The target is a bacterial core-binding (CB) domain-containing protein.

Target sequence: MSKPKLLDQMRDAIRVRHYSMRTEEAYVYWIKRFIFYHEKRHPLHMGEQEVSKFLSHLAVEGKVSASTQNQALSALLFLYQEVLKQELNWINNVKRAKKPSHSPLGH

Starting binder sequence: MTPEQLKRARKFADSAIKNAEENLEKAREALEIVRSKPVSPEARERLASRARFAYAETRIILLVFEDLDDPKLRRLETVTKPELEEIVRELESQ

Predicted structure:
């Protein structure tokens, strides 16, 4: 049983909520742009600081409309709130089962 | 920041603030639903998720535009964000 790819999880979450296909493609586009902007780091290892930095880049240096920037913001919030929350639980369970306690200092 | 970059940033902030205000209204509606009638645990969680989305959106907007001096951003920080905190807190309580 292979782990679903992040983008497949993203599409599934969008479709379950009955969002349009246009919204689905836009959200996937913005997630790819976000990952690329941060040198292909996985979103599980990024957070509010990386989201803020990417959106500030769009606001200051990007050639995107205000409505387009809001679309990017919505896509990133959806990713972290609706998708990674579900994936975080799955990944954390796998990591916890594989990693022994590694707190040798206890502090 | 150039004057042109500043003008673009203010346009984006205005649009983002409008979205945040719309989502605050949705969070308020979620609270009124829970206050007005019993809801299932699943429905309560969906309503709380709506409010958490609005709160997270407001926090991100304030981070993105932290260097802009704008009355609407000040209101977002001093009025909207605290209201959303209280809405989320109530929706997550028993």
């Amino acid at each position: 049983m292979s782990k679903p790819k992040l983008l497949d999880q993203m599409r599934d979450a969008i479709r379950v909520r009955h969002y349009s296909m246009r919204t689905e493609e836009a959200y996937v586009y913005w997630i790819k742009r976000f990952i690329f902007y941060h040198e292909k780091r996985h979103p599980l290892h990024m957070g509010e600081q990386e989201v803020s930095k990417f959106l500030s880049h769009l606001a200051v240096e990007g050639k995107v409309s205000a409505s387009t920037q809001n679309q990017a913001l919505s896509a990133l919030l959806f990713l972290y709130q609706e998708v990674l929350k579900q994936e975080l639980n799955w990944i954390n369970n796998v990591k916890r089962a594989k990693k022994p306690s590694h707190s040798p200092l206890g502090h | 920041m150039t004057p042109e970059q500043l003008k673009r940033a203010r346009k984006f902030a205005d649009s983002a603030i409008k979205n945040a205000e719309e989502n605050l209204e949705k969070a308020r509606e979620a609270l009124e639903i829970v206050r007005s009638k019993p809801v299932s645990p699943e429905a309560r969680e969906r309503l709380a998720s709506r409010a958490r989305f609005a709160y997270a959106e407001t926090r991100i907007i304030l981070l993105v535009f932290e260097d802009l001096d704008d009355p609407k951003l000040r209101r977002l920080e001093t009025v909207t964000k605290p209201e959303l905190e209280e809405i989320v807190r109530e929706l997550e309580s028993q």

All structures and binding outcomes here come from computation, and none has been measured.

## Round 1

What is the verdict on E45→L, in helix 2 of a starting binder that has no reliable placement on the target?

It is predicted to be detrimental, so the starting design remains the current lead. The placement is still uncertain, leaving no contacts to explain the decline.

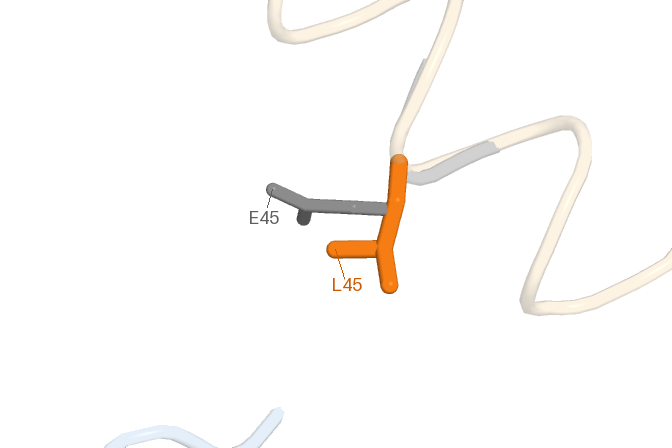
E45→L has no target residue near enough to draw; close-ups show old side chains in gray, new ones in orange and target residues in blue. Each close-up shows one of several predicted models, with close polar atoms joined by dashes; the discussion ignores those that don't recur across predictions.

## Round 2

How does predicted affinity change with V64→Y, at a helix 2 valine with no established contacts?

It falls, and the replacement is dropped. The binder still has no dependable position. Tyrosine may be too bulky here, though no contacts confirm this.

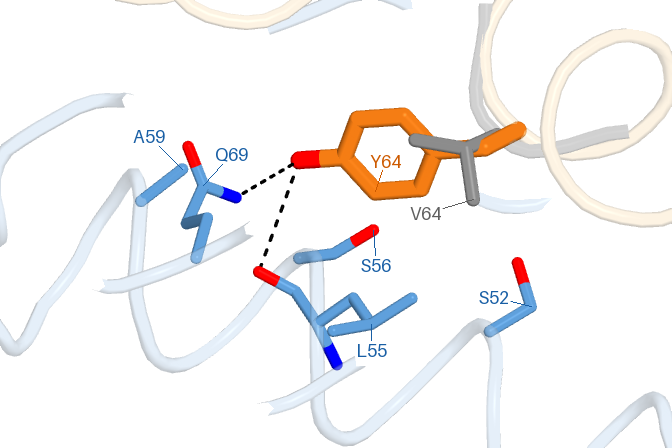
V64→Y is shown with target S52, L55, S56, A59 and Q69.

## Round 3

Could F53→Y, at another helix 2 residue without known partners, boost binding?

No, predicted binding stays about level, and F53 remains. Adding a hydroxyl to the ring does not settle how the proteins meet.

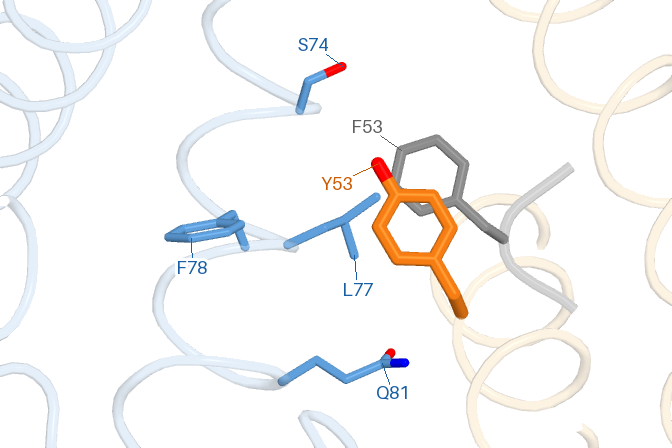
F53→Y is shown with target S74, L77, F78 and Q81.

## Round 4

What is the verdict on S49→H, also in helix 2, where the serine's contacts are undetermined?

The prediction is neutral, and the current lead stands. The larger polar side chain leaves the complex unresolved.

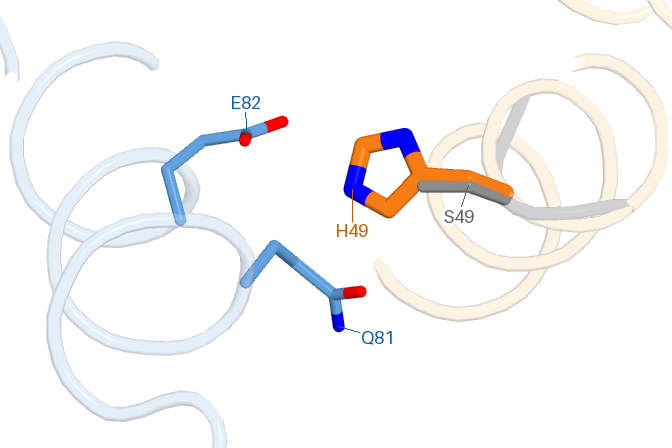
S49→H is shown with target Q81 and E82.

## Round 5

What happens to predicted affinity with E57→Q, which removes a charge from helix 2 of the still unplaced binder?

It rises, and this design becomes the current lead. The binder now has a credible position, with Q57 resting against target L77. Glutamine is about the size of glutamate but uncharged, so it probably costs less to bury beside a leucine.

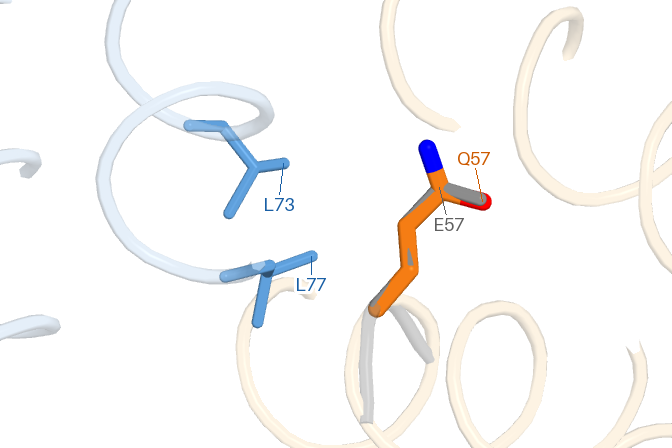
E57→Q is shown with target L73 and L77.

## Round 6

Could R52→D, at a helix 2 arginine that grazes target Q81, strengthen binding?

No, it is predicted to weaken binding and is discarded. D52 finds no lasting partner, and binder S49 loses its hydrogen bond to target E82. A short, acidic side chain may be poorly suited to the area around that glutamate.

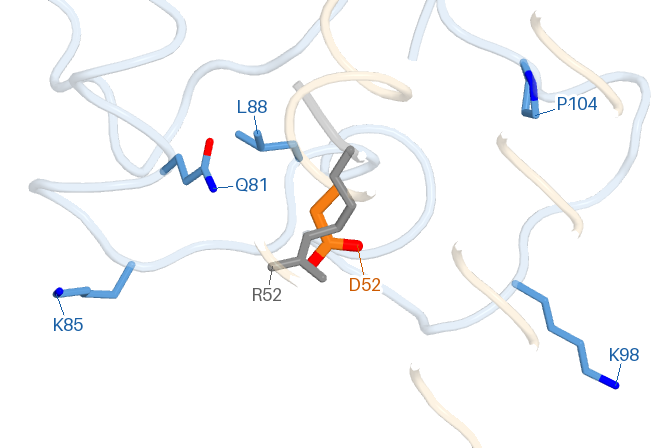
R52→D is shown with target Q81, K85, L88, K98 and P104.

## Round 7

What is the verdict on S49→K, given that the serine hydrogen-bonds to target Q81 and E82, with a backbone bond to Q81 as well?

It is neutral in the model and is not adopted. The binder shifts, and K49 keeps the backbone bond while forming a salt bridge with target E82. It also approaches target R17 and K85, whose positive charges may cancel the benefit.

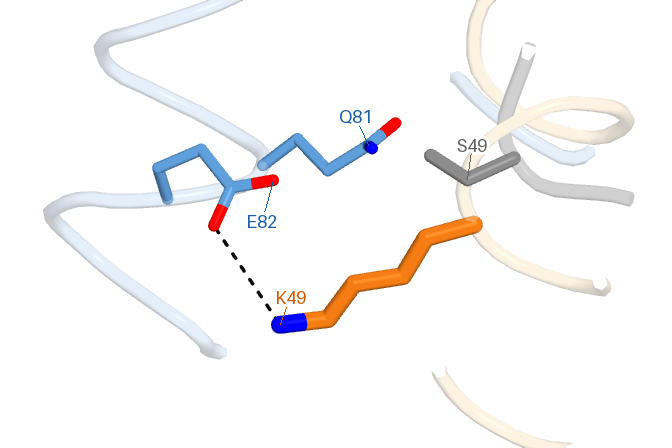
S49→K is shown with target Q81 and E82.

## Round 8

How does predicted affinity respond to N19→Y, R52→M and R89→F together? Binder N19, in helix 1, brushes target N70, R52 grazes target Q81, and R89, in helix 3, has no regular partner.

It holds about steady, and the current lead is unchanged. The binder repositions, with Y19, M52 and F89 against target N70, I91 and K98, respectively. Binder Y55 and A56 reach target V94 and W90, and binder E86 forms a salt bridge with target K98, but binder S49 loses its bond to target E82. New contacts need not add up to a better design.

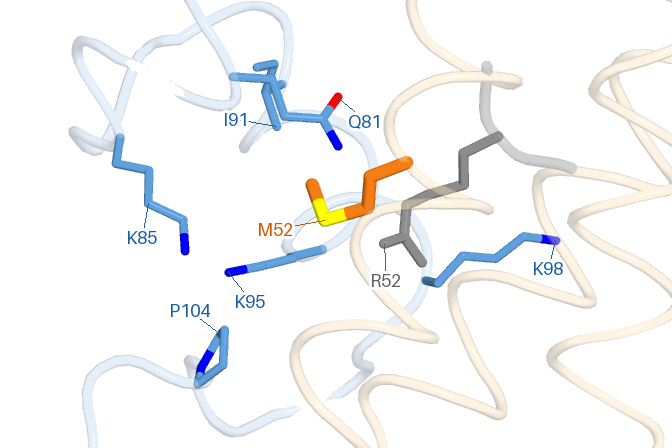
R52→M is shown with target Q81, K85, I91, K95, K98 and P104.

## Round 9

Could Q5→E, K11→W and I60→V improve binding? In helix 1, Q5 lies against target V60 and K11 skims target A66; in helix 2, I60 nestles among target E48, V51 and L73.

No, predicted binding drops sharply, and the set is rejected. The binder no longer docks reliably. A charge beside target V60 or a smaller side chain at binder position 60 could each disturb nonpolar packing, but the three effects cannot be separated.

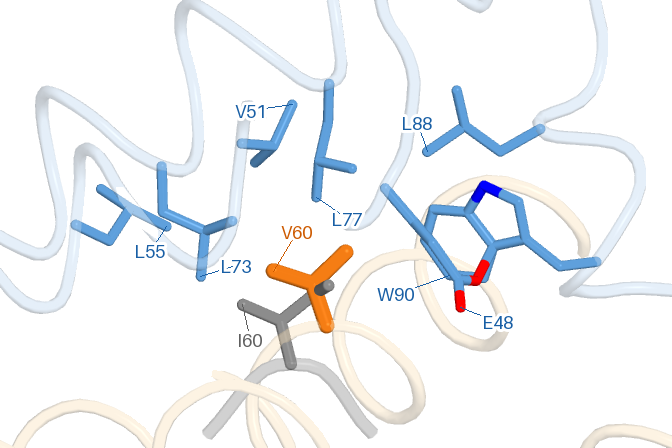
I60→V is shown with target E48, V51, L55, L73, L77, L88 and W90.

## Round 10

What is the verdict on R52→M, F53→I and E92→L? Binder R52 grazes target Q81, F53 lies against target L77 and Q81 with a backbone hydrogen bond to the latter, and E92, in helix 3, has no steady partner.

The set is predicted to be detrimental and is dropped. The binder's placement becomes uncertain. Since M52 is tolerated in round 8, losing the broad F53 ring is a plausible cause, though unproven.

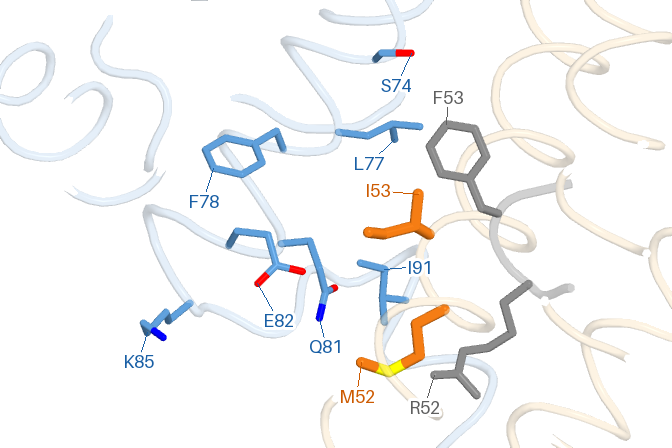
F53→I and R52→M are shown with target S74, L77, F78, Q81, E82, K85 and I91.

## Round 11

Which way does predicted affinity move with S49→K, R75→E and V88→Y? Binder S49 hydrogen-bonds to target Q81 and E82, while R75 and V88, in helix 3, make no stable target contact.

It rises, and all three enter the current lead. K49 forms a salt bridge with target E82, though it remains near the like-charged target R17. Binder M1, A56 and Q57 gain contacts with target V60, L77 and L73, respectively, while binder F53 loses its backbone bond to target Q81.

Neither E75 nor Y88 engages the target. Because S49→K alone is neutral, one or both presumably help indirectly, but the contacts do not show how.

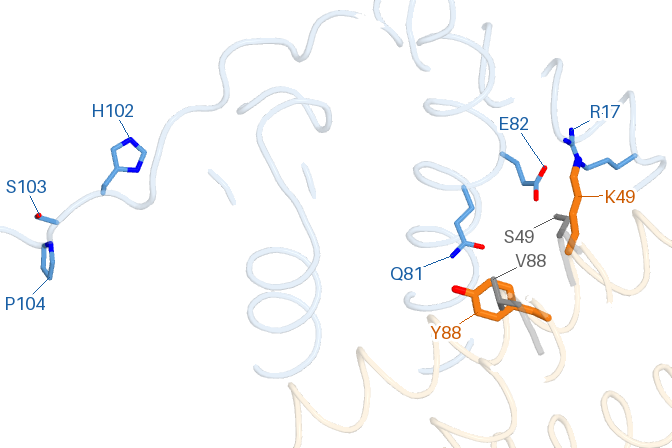
S49→K and V88→Y are shown with target R17, Q81, E82, H102, S103 and P104.

## Round 12

Could A9→V, F12→L and V39→L tighten binding? In helix 1, A9 just reaches target A59 and F12 rests on target A59 and Q69; V39 sits in a loop with no regular partner.

Yes, predicted binding improves greatly, making this the current lead. V9 meets target V60, and L12 fits against target A59, S65, A66 and Q69, while L39 stays unengaged. Binder N19 gains a hydrogen bond to target N70, K49 settles against target E82, and R52 gains a backbone bond to target Q81. Binder Q5, F53 and A56 lose packing against target V60, S74 and L77, respectively.

A larger side chain at 9 and a smaller one at 12 may seat helix 1 more snugly, although no replacement can be credited alone.

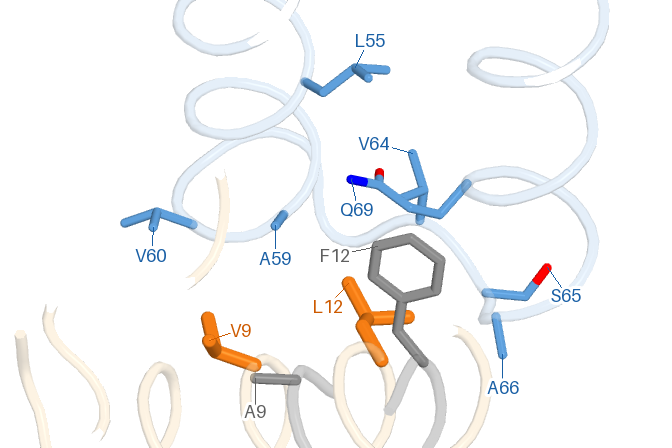
F12→L and A9→V are shown with target L55, A59, V60, V64, S65, A66 and Q69.

## Round 13

What is the verdict on N19→K, V64→I and E66→K? Binder N19 hydrogen-bonds to target N70, and loop residue E66 has no steady partner. Binder V64 touches target S52 and L55 and has a backbone hydrogen bond to target S56.

The predicted effect is neutral, so none is kept. I64 preserves the valine's contacts, while neither lysine engages the target. Binder F53 and Q57 gain contact with target Q81 and L73, but K49 loses its packing against target E82 and R52 its backbone bond to target Q81. Gains and losses may roughly balance.

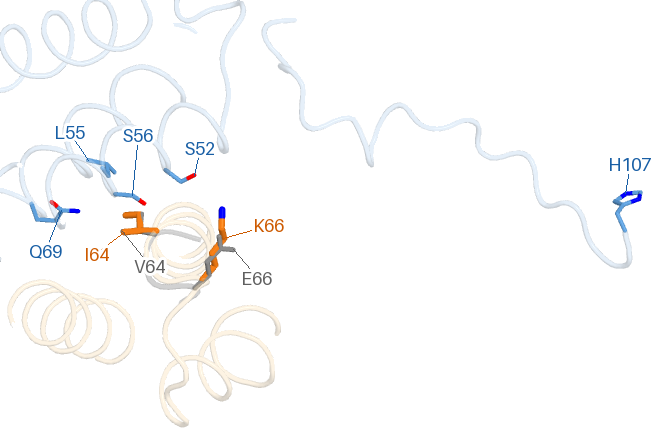
V64→I and E66→K are shown with target S52, L55, S56, Q69 and H107.

## Round 14

What do L12→N, N19→Q and R52→V do to predicted affinity? Binder L12 contacts target A59, S65, A66 and Q69, N19 bonds to target N70, and R52 has a backbone bond to target Q81.

It falls steeply, and the current lead stays. The binder moves, and none of the new residues holds a contact. Binder M1 and V9 leave target V60, and binder S15 loses its hydrogen bond to target N70. Since positions 19 and 52 tolerate some changes in other rounds, the polar replacement of L12 is the likeliest cause, though it is not tested alone.

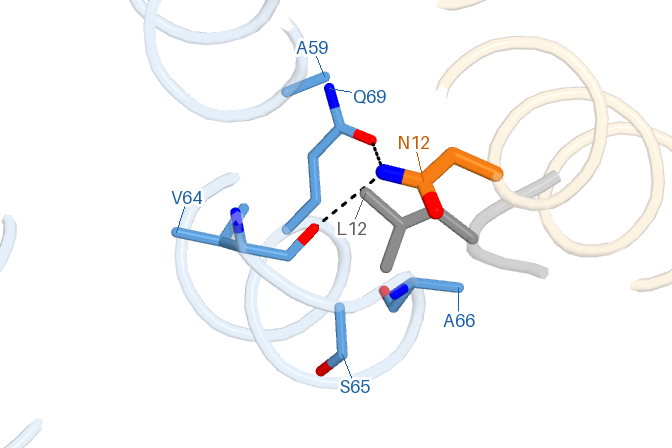
L12→N is shown with target A59, V64, S65, A66 and Q69.

## Round 15

Could Q5→M, at a glutamine that hydrogen-bonds to the backbone of target V60, boost binding?

No, predicted binding is much weaker, and Q5 is retained. M5 only skims target V60, and binder M1 and V9 lose that residue as the binder shifts. Methionine lacks glutamine's amide, whose hydrogen bond probably anchors this end of helix 1.

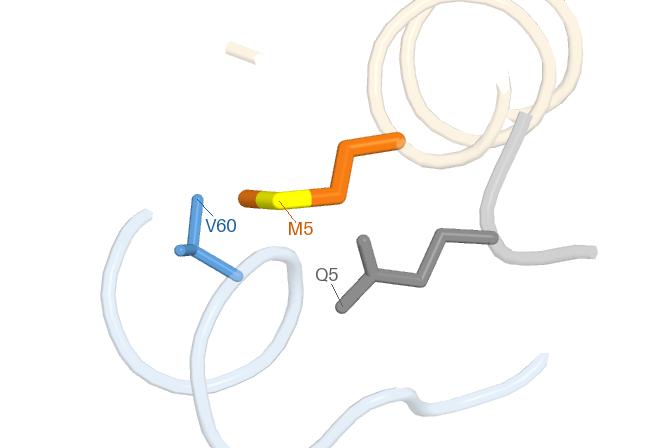
Q5→M is shown with target V60.

## Round 16

What is the verdict on Q57→V, where the glutamine leans on target L77?

It is predicted to be detrimental, so Q57 stays. V57 contacts target L73 instead, binder A56 meets target L77 and W90, and binder Y88 meets target I91. However, binder L12 loses target Q69, and the hydrogen bonds from binder N19 to target N70 and binder R52 to target Q81 disappear. Considering round 5 too, this position seems to need glutamine's length as well as its lack of charge.

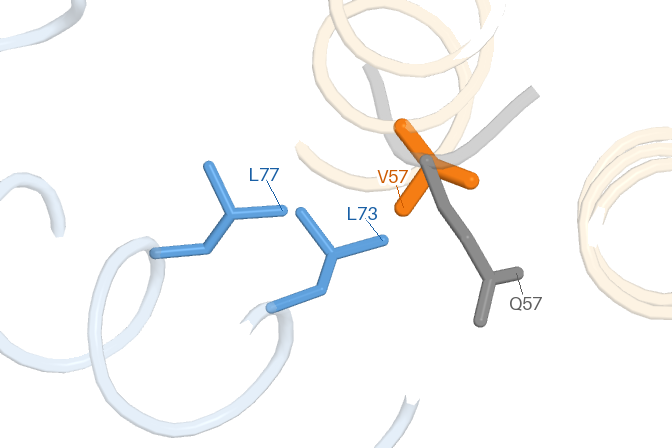
Q57→V is shown with target L73 and L77.

## Round 17

How does predicted affinity change with M1→L, R8→L and S15→D? Binder M1, at the chain's start, touches target V60; in helix 1, R8 lies along target K63 and S15 hydrogen-bonds to target N70.

It drops a long way, and the set is discarded. No trustworthy placement survives. Shorter side chains at 1 and 8 may not reach their partners, and a charge at 15 may be hard to bury, but their separate roles are unknown.

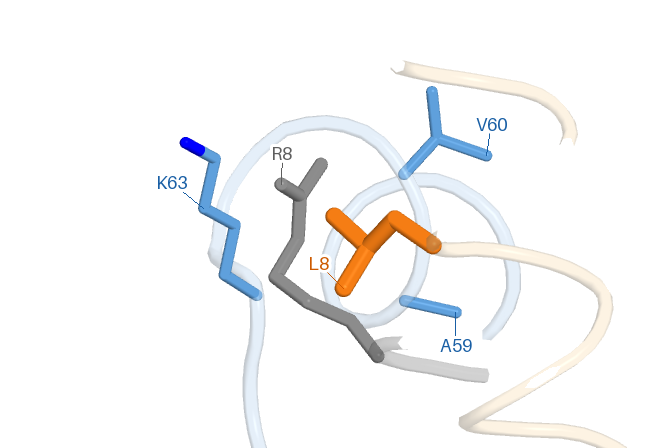
R8→L is shown with target A59, V60 and K63.

## Round 18

Could R52→S, R59→N and E92→D strengthen binding? Binder R52 has a backbone bond to target Q81, R59 in helix 2 forms a salt bridge with target E48, and E92 has no regular partner.

No, predicted binding weakens greatly, and the current lead stands. S52 bonds to target Q81 and touches target I91, D92 pairs with target K95, and binder F53 gains target Q81. But N59 only brushes target E48, and binder K49 nears the like-charged target K85. Binder M1 and Q5 lose target V60, and binder N19 loses target N70. The missing salt bridge and loosened helix 1 probably outweigh the gains, though no single replacement is isolated.

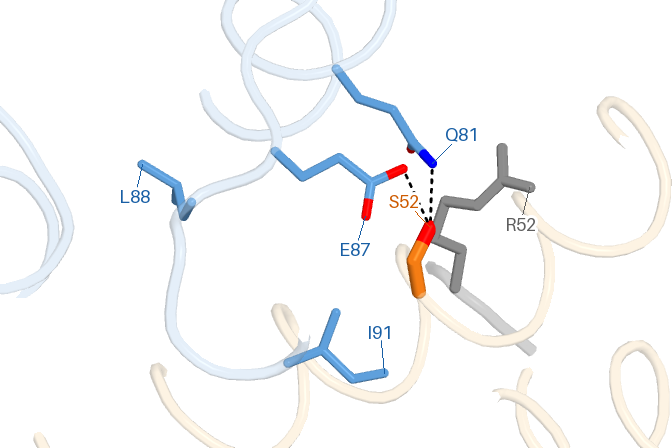
R52→S is shown with target Q81, E87, L88 and I91.

## What the predictions favor

The best design comes from round 12 and carries A9→V, F12→L, V39→L, S49→K, E57→Q, R75→E and V88→Y. It is predicted to bind far better than the start, with a confidently modelled interface.

Final binder sequence: MTPEQLKRVRKLADSAIKNAEENLEKAREALEIVRSKPLSPEARERLAKRARFAYAQTRIILLVFEDLDDPKLRELETVTKPELEEIYRELESQ

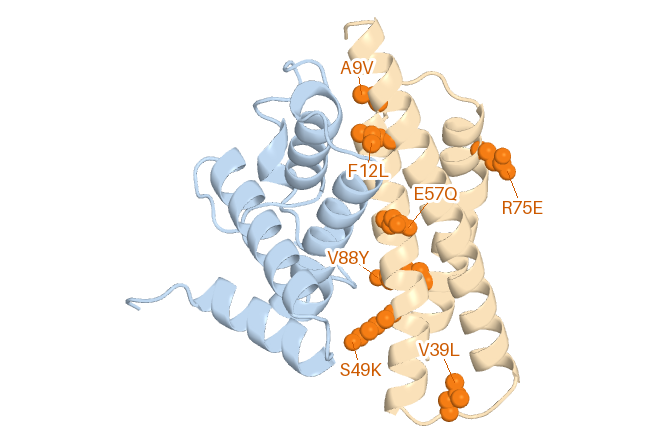
The final complex shows the target in pale blue, the binder in pale orange and the side chains that differ from the start as orange spheres.

On binder helix 1, the predictions favor medium-sized nonpolar side chains, with V9 against target V60, which binder M1 also touches, and L12 against target A59, S65, A66 and Q69. Uncharged polar residues flank them: Q5 bonds to the backbone of target V60, and S15 and the more replaceable N19 bond to target N70. Binder R8 lies along target K63.

On helix 2, they favor aromatic F53 and long, uncharged Q57 against target L77. Aliphatic I60, L63 and V64 together cover target E48, V51, S52, L55 and L73. Positive K49 and R59 pair with target E82 and E48, although K49 brings no predicted gain alone. The backbone bonds of binder R52 and V64 to target Q81 and S56 complete the interface.

The clearest things to avoid are methionine at binder position 5, aspartate at 52, glutamate or valine at 57 and, with less structural evidence, leucine at 45 or tyrosine at 64. Combined replacements also caution against a polar residue at 12, acids at 5 or 15, and smaller side chains at 53, 59 or 60. Above all, the predictions favor keeping helix 1 seated on target V60 and N70 over adding contacts around target I91.